The target is profilin from the mussel Mytilus, a member of a family of small actin-binding proteins. The site is a largely helical surface, where exposed hydrophobic side chains lie beside charged ones, and the binder is a nanobody of 124 residues. All structures and binding effects here are model predictions, and experiments might show something different.

Target sequence: MATVGETPVSYDNSMDVSRIGNTSLQEECLLKLWNEYITESLIESTPCEIGIYEWKNNRTIVTTKKFKISAEELDHIKDGMECPNIVYRKGVTVDGYHYNVQVADGKYGIYARTLDKGCTVCKTFSMLIIATNGNGVKSSKCNEEIMKLGDYLQRLGL

Starting nanobody: QVQLQESGGGLVQAGGSLRLSCATSTHLSSPYVVAWFRQAPGKEREFVAVLLWGSGRADYANSVKNRFTISRDNAKNTVYLQMNSLKPEDTAVYYCAATDLFKAGLSSEYWDNWGQGTQVTVSS

Computed backbone of the complex, before any changes:
């Protein structure tokens, strides 16, 4: 299931989709495989909800079933990726849940949590990965796996 | 770098069946995908089927859905394309291709590892 939250962008913009936009509706079969990999490989070992977005235009690439984020929440996170003071001061919010920022490096990542939940943000060259874990899941483990995914995507040039 | 070698092509009567094989030079792991493309004379390479190596999950172009099945044998590092109910329109050179899932696309340009191709000819 690709889309929770924001509606996907139009699919006939060939300039936007030539390299990263291979995730248009015309390529729904590949989005199914992305979802399959994420749910089987990452979530099974470290349960969390994940959303992946194109950095430039916020187009949804893939989301897990329960992952939700508003446009305002996403934009605030993006501002914090470039200017950490914003999110150190205000925290981040995903699906209405507020997380206090523990680390924001101004380039690749934000690690935030509440008492029993966590939020990890990882930026690659072209994508933004946002993950949340619920209670009963170790937030540091979710962070580790998401940052590994981000590192891998960056090594592919993505 | 993954080296790919197709085999199993040939001449077959319409309505018949054929199984193509694509051997890989290295042990693949998630998140690699393997796909079949085909190219008829004077046409672009077109997507046929794709398989996510780790799970075996597959998907298909609409023109071959319910007639073709992509599968893999993890122990043999081989991907198969079982083609049933073949039509003259299926006549083409069939290529296997492999790449990372996150780089893949339905256009041939998104795939950076290709086999040499195997000819399938379906006579009426």
């Amino acid at each position: 299931m690709a889309t929770v939250g924001e509606t996907p962008v139009s699919y006939d913009n060939s300039m936007d989709v030539s390299r990263i936009g291979n995730t248009s509706l015309q390529e729904e079969c590949l989005l199914k495989l992305w979802n399959e990999y994420i749910t089987e490989s990452l979530i099974e070992s470290t349960p969390c909800e994940i959303g992946i977005y194109e950095w430039k235009n916020n187009r949804t690439i893939v989301t897990t079933k329960k992952f939700k984020i508003s446009a305002e929440e996403l934009d605030h996170i993006k501002d914090g990726m470039e200017c950490p003071n914003i999110v150190y001061r205000k925290g981040v919010t995903v699906d209405g849940y507020h997380y206090n920022v523990q680390v924001a490096d101004g380039k690749y990542g934000i690690y935030a949590r509440t008492l029993d939940k966590g939020c990890t943000v990882c930026k690659t060259f072209s994508m933004l990965i946002i993950a949340t874990n619920g209670n009963g899941v170790k937030s540091s483990k979710c962070n580790e796996e998401i940052m590994k995914l981000g590192d891998y995507l960056q090594r592919l040039g993505l | 770098q993954v080296q790919l070698q197709e085999s199993g092509g040939g001449l077959v009567q319409a309505g018949g069946s054929l199984r193509l094989s694509c051997a890989t030079s290295t042990h693949l792991s998630s998140p690699y995908v393997v796909a079949w493309f085909r190219q008829a004379p004077g046409k672009e390479r077109e997507f046929v089927a794709v398989l996510l190596w780790g799970s075996g999950r597959a998907d298909y172009a609409n023109s071959v859905k319910n007639r073709f099945t992509i599968s893999r044998d993890n122990a043999k590092n081989t991907v198969y394309l079982q083609m049933n109910s073949l039509k003259p329109e299926d006549t083409a050179v069939y290529y296997c291709a492999a790449t990372d899932l996150f780089k893949a696309g339905l256009s041939s340009e998104y795939w950076d590892n290709w086999g040499q191709g195997t000819q399938v000819t379906v006579s009426s």

Numbering runs sequentially along each chain, with no antibody scheme. At the start, the binder's CDR2 lies against target L33 and E36, while its CDR3 reaches target L30, W34, Y37 and Y152. Each mutant is built on the best design so far, the parent, and mutations always refer to the binder.

Binding after D100M/G105Y is predicted to be much weaker. In the parent, D100 hydrogen-bonds to target Y152, which methionine is poorly equipped to do, and G105 only grazes target L30, so tyrosine adds bulk where there was no side chain. The mutant has no reliable pose, leaving either change a possible cause.

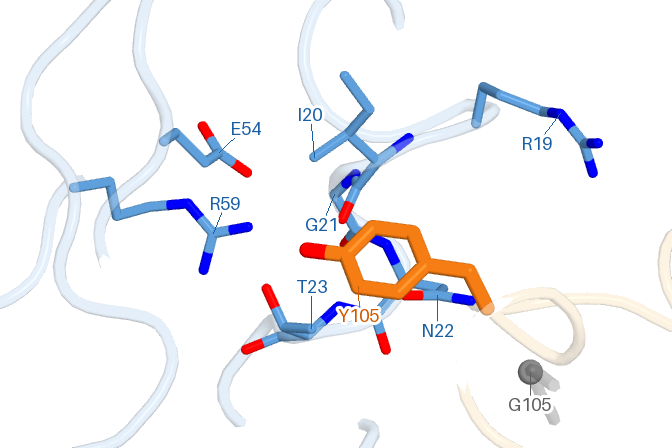
G105Y laid onto the parent's pose near target I20, N22 and R59, with the old residue gray, the new one orange and the target blue. The close-ups each come from a single predicted structure, whose polar contacts are dashed; the discussion ignores those that don't recur across predictions.

The L52I/S55Q/F102Y mutant is predicted to fall far short of the parent. Binder L52 rests on target L33, E36 and Y37, S55 on target E36, and F102 among target W34, Y37, Y152, L153 and L156. A hydroxyl may be costly in that hydrophobic cluster, but with no dependable pose we cannot separate it from the CDR2 changes.

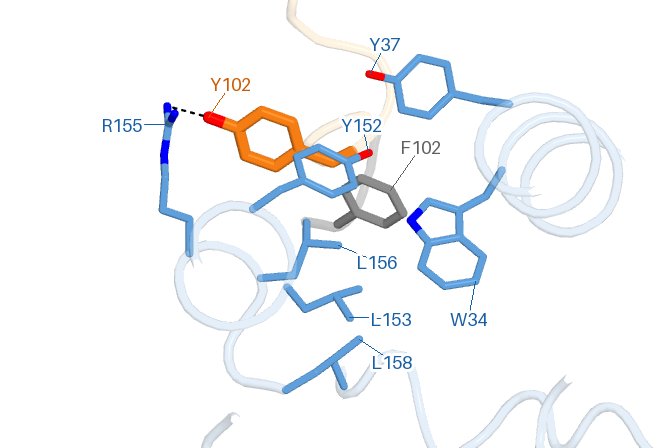
F102Y among target W34, Y37, Y152 and L153.

With P31R/V33T/A104F included, the binder is expected to underperform the parent badly. Binder P31 lies against target Y37 and Y152, V33 brushes target L33, and A104 meets target L30. A flexible charge replaces a compact ring and a large aromatic replaces a methyl group, and either might disturb the fit. No convincing complex emerges.

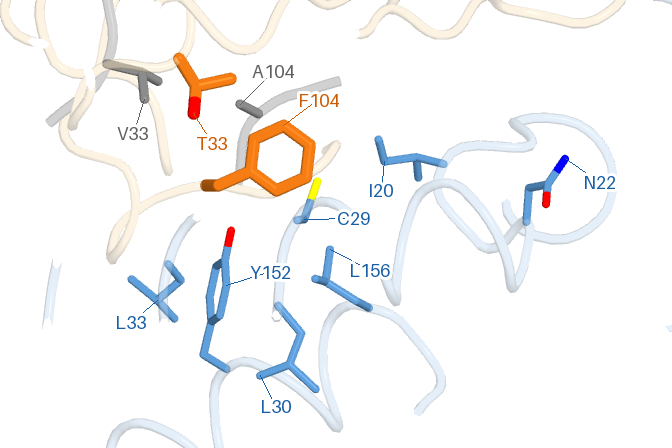
A104F and V33T with target L30 and L33.

Binding after S30A/S55I/D100T is computed to drop sharply, again without a trustworthy pose. Both serines lose their hydroxyls, S30 beside target Y37 and S55 beside target E36. Threonine at 100 is polar, but may be too short to keep the hydrogen bond to target Y152.

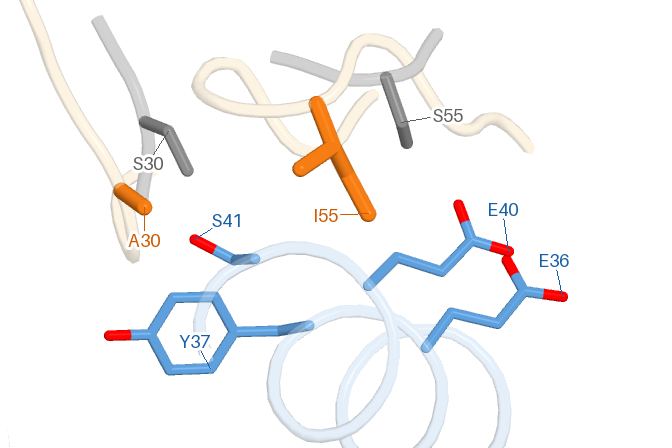
S55I and S30A near target E36, Y37 and E40.

The S55K/F102L mutant trails the parent by a wide predicted margin. Lysine near target E36 looks complementary on paper, and leucine keeps 102 hydrophobic, though it gives up the flat ring that lies against target W34 and Y37. The pair yields no reliable pose, so plausible chemistry at each position is no guarantee.

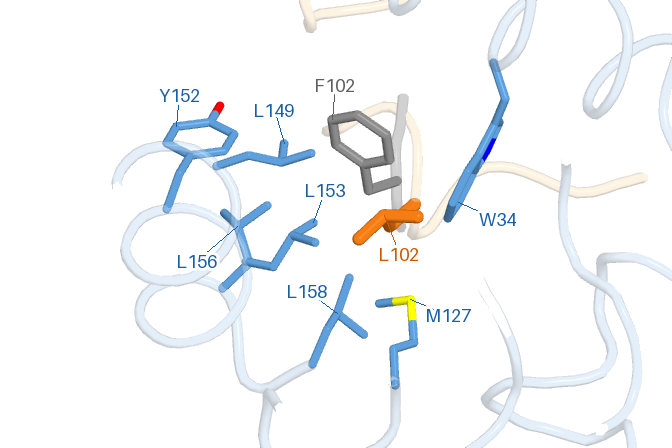
F102L laid onto the parent's pose among target W34, Y152 and L153.

As long as D100Y/A104G/L106R is included, the binder is expected to lag far behind the parent. The carboxylate that bonds to target Y152 goes, as does the methyl group against target L30. Binder L106, which lies on target Q26, E27 and L30, becomes charged. The mutant's placement is too uncertain to show which matters.

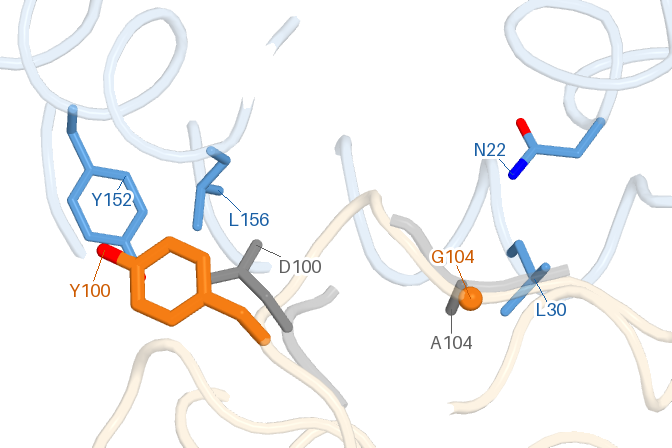
D100Y and A104G laid onto the parent's pose with target L30, Y152 and L156.

Binding after V50N/R57P/Y110H is predicted to be far weaker. Asparagine puts a polar amide where valine meets target L30 and L33. Proline removes the R57 salt bridge to target E36 and constrains the backbone, while histidine shrinks the ring against target R19. These are likely costs, but there is no firm pose to confirm them.

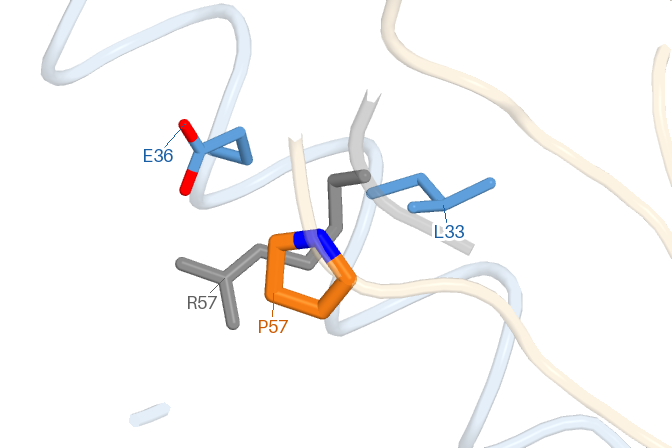
R57P laid onto the parent's pose beside target L33 and E36.

The S55H/G105L mutant is predicted to outperform the parent by a large margin. Where serine touched target E36, H55 reaches target E40 and hydrogen-bonds to it. Where glycine hardly met the target, L105 nestles against target L30, L31 and W34, plausibly covering exposed hydrophobic surface. The pose shifts too: framework residues F37 and E44 pick up target Q26 and R19, and binder F102 leaves target L156. Neither mutation can claim the gain alone, and both carry forward in the new parent.

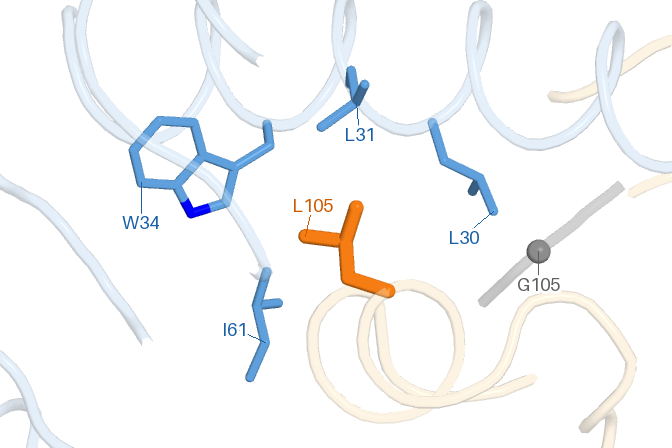
G105L with target L30, L31, W34 and I61, the old binder laid onto the new pose.

With P31A/V50T/A104P included, the binder is expected to do much worse than this parent. Alanine offers less surface to target Y37 and Y152, threonine brings a hydroxyl up to target L33, and proline stiffens CDR3 beside target L30. Although the changes are small in volume, no credible pose remains.

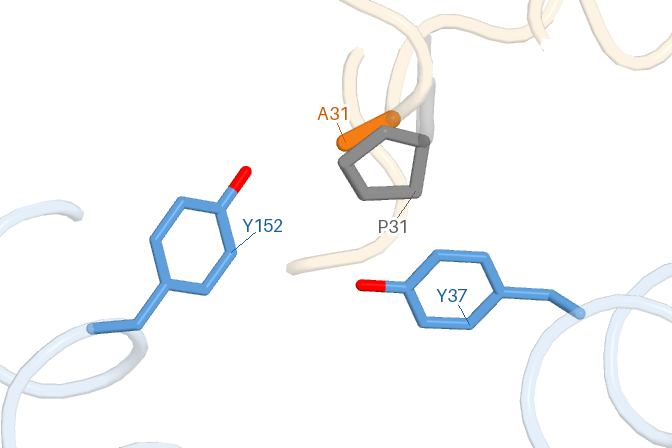
P31A laid onto the parent's pose beside target Y37 and Y152.

Binding after S30G/H55S/L105S is computed to be much weaker, and the pose is unresolved. Binder S30 only skims target Y37, but the other mutations remove the histidine that bonds to target E40 and the leucine against target L30, L31 and W34. This fits the idea that at least one of those two matters, though glycine may also loosen CDR1.

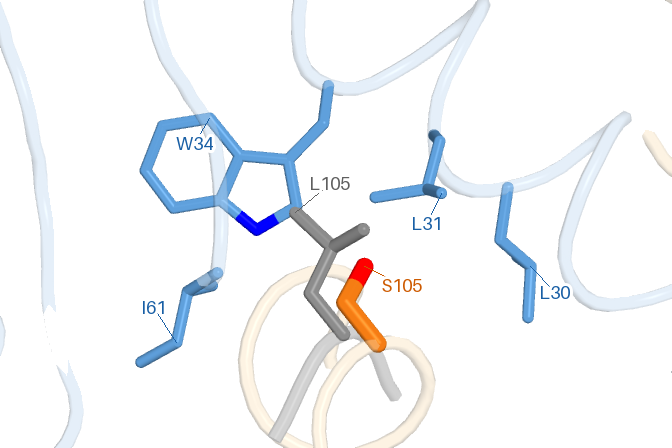
L105S with target L30, L31, W34 and I61.

The P31I/D100W/W111L mutant falls well below the parent in predicted binding and cannot be placed with confidence. It replaces the proline against target Y37 and Y152 and trims the binder tryptophan against target Q26. Like methionine, threonine and tyrosine, tryptophan at 100 removes the carboxylate paired with target Y152, a shared loss that may contribute each time.

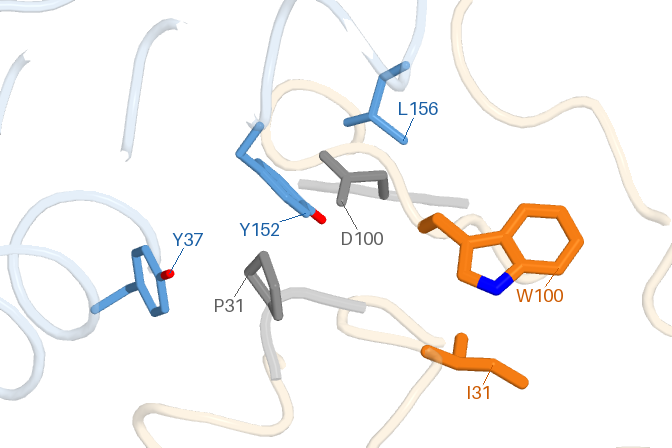
D100W and P31I laid onto the parent's pose with target Y37, Y152 and L156.

As long as V33A/V50Y is included, the binder is expected to underperform the parent severely. Both valines face target L33, V50 closely and V33 only marginally. Tyrosine may crowd this spot, whereas asparagine and threonine made it more polar, so a small nonpolar residue seems to suit 50. Without a reliable pose, V33A remains a suspect too.

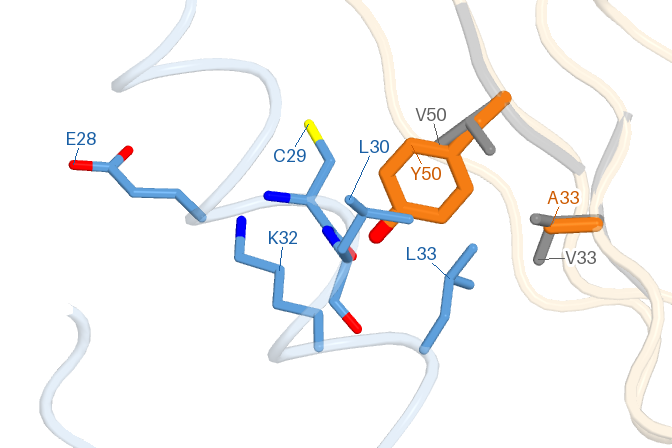
V50Y and V33A laid onto the parent's pose near target C29, L30 and L33.

Binding after R57Y/D59I/L106I is predicted to be much stronger. In the parent, binder R57 forms salt bridges with target E36 and E40, and binder D59 forms one with target K32. These give way to packing, with Y57 on target K32, L33 and E36, and I59 on target C29, K32 and L33. Exposed salt bridges compete with water, so covering the leucine and the hydrocarbon stems of the charged residues may be worth more.

Binder L106 already lies on target I61 and M127 in the parent, with a backbone hydrogen bond to target R59. Isoleucine keeps all this and adds target L158. The pose shifts again, bringing framework residues F37 and F47 onto target T23 and L25. The three mutations share the credit and join the parent.

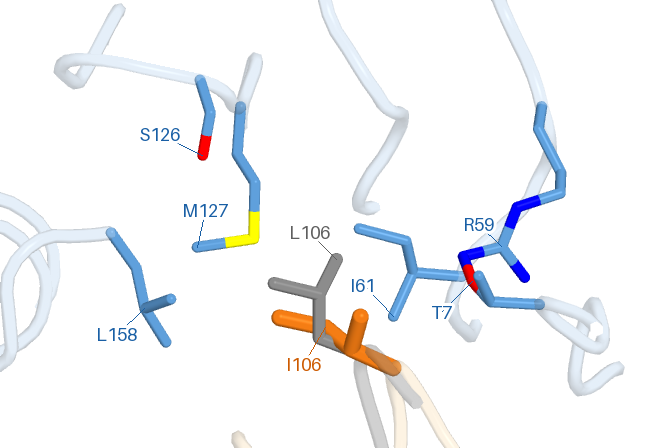
L106I with target R59, I61, M127 and L158.

The S30L/A104Y mutant is predicted to bind far less well than the new parent. Binder S30 and A104 have only glancing contact with target Y37 and L30, respectively, yet enlarging them leaves no dependable pose. With phenylalanine, glycine and proline also appearing at 104 in poorer mutants, alanine may help shape the loop. The contacts alone do not explain the loss.

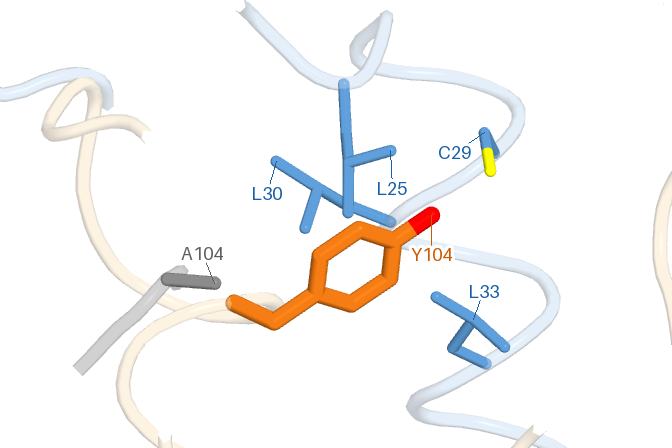
A104Y laid onto the parent's pose near target L25, C29, L30 and L33.

With F102W/L105F included, the binder is expected to rank far below the parent. W102 keeps the contacts of phenylalanine with target W34, Y37, L149 and L153, and adds target I38, I52 and Y152. F105 stays on target W34 and V62 but exchanges target V4 for I61. The pose shifts, and binder I106 and S108 lose their backbone hydrogen bonds to target R59 and L25, although new bonds form to target S24 and L25. The larger rings may push the loop out of its preferred seat, so touching more residues need not mean a better fit.

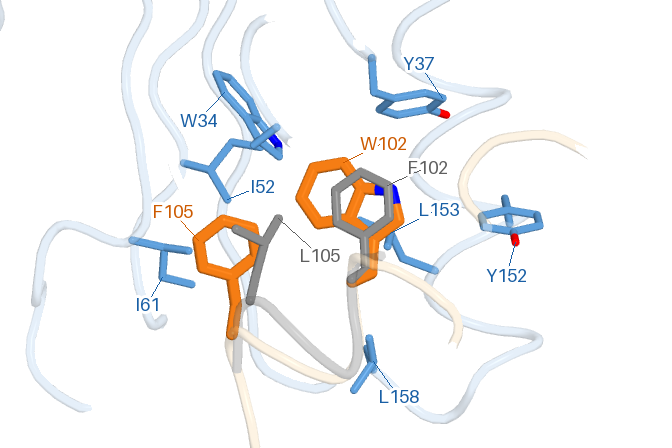
F102W and L105F with target W34, Y37, I52 and I61.

The best design overall carries S55H/R57Y/D59I/G105L/L106I. It has a confidently modelled interface and is predicted to bind far better than the start.

Final nanobody: QVQLQESGGGLVQAGGSLRLSCATSTHLSSPYVVAWFRQAPGKEREFVAVLLWGHGYAIYANSVKNRFTISRDNAKNTVYLQMNSLKPEDTAVYYCAATDLFKALISSEYWDNWGQGTQVTVSS

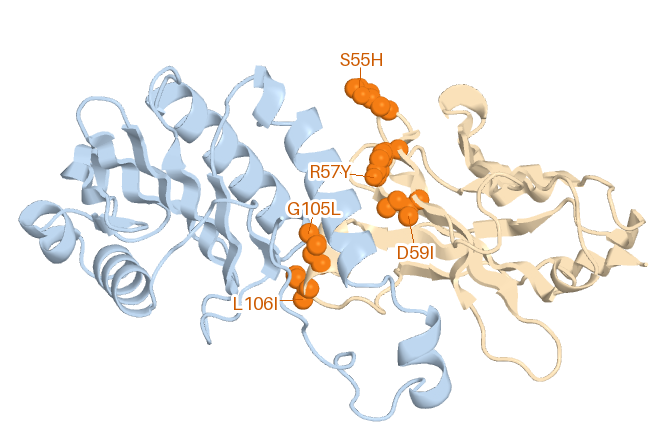
The final complex, with the target pale blue, the binder pale orange and the side chains that differ from the start as orange spheres.

For this target, the predictions favor a closely fitted hydrophobic CDR3: L101 on target L33 and Y37, F102 against target W34, Y37, L149 and L153, and aliphatic residues at 105 and 106 reaching target W34, I61, V62 and M127. In CDR2 they favor a small nonpolar residue at 50, histidine at 55 beside target E40, and tyrosine and isoleucine at 57 and 59 covering target K32 and L33. They also favor keeping binder P31 and A104, the D100 hydrogen bond to target Y152, and the CDR3 backbone bonds to target R59 and L25.

The changes to avoid appear to be polar groups at 50 and 102, large rings at 50, 104 and 105, and a different size of side chain at 102. Since every mutant combines mutations, these preferences for single positions remain inferences.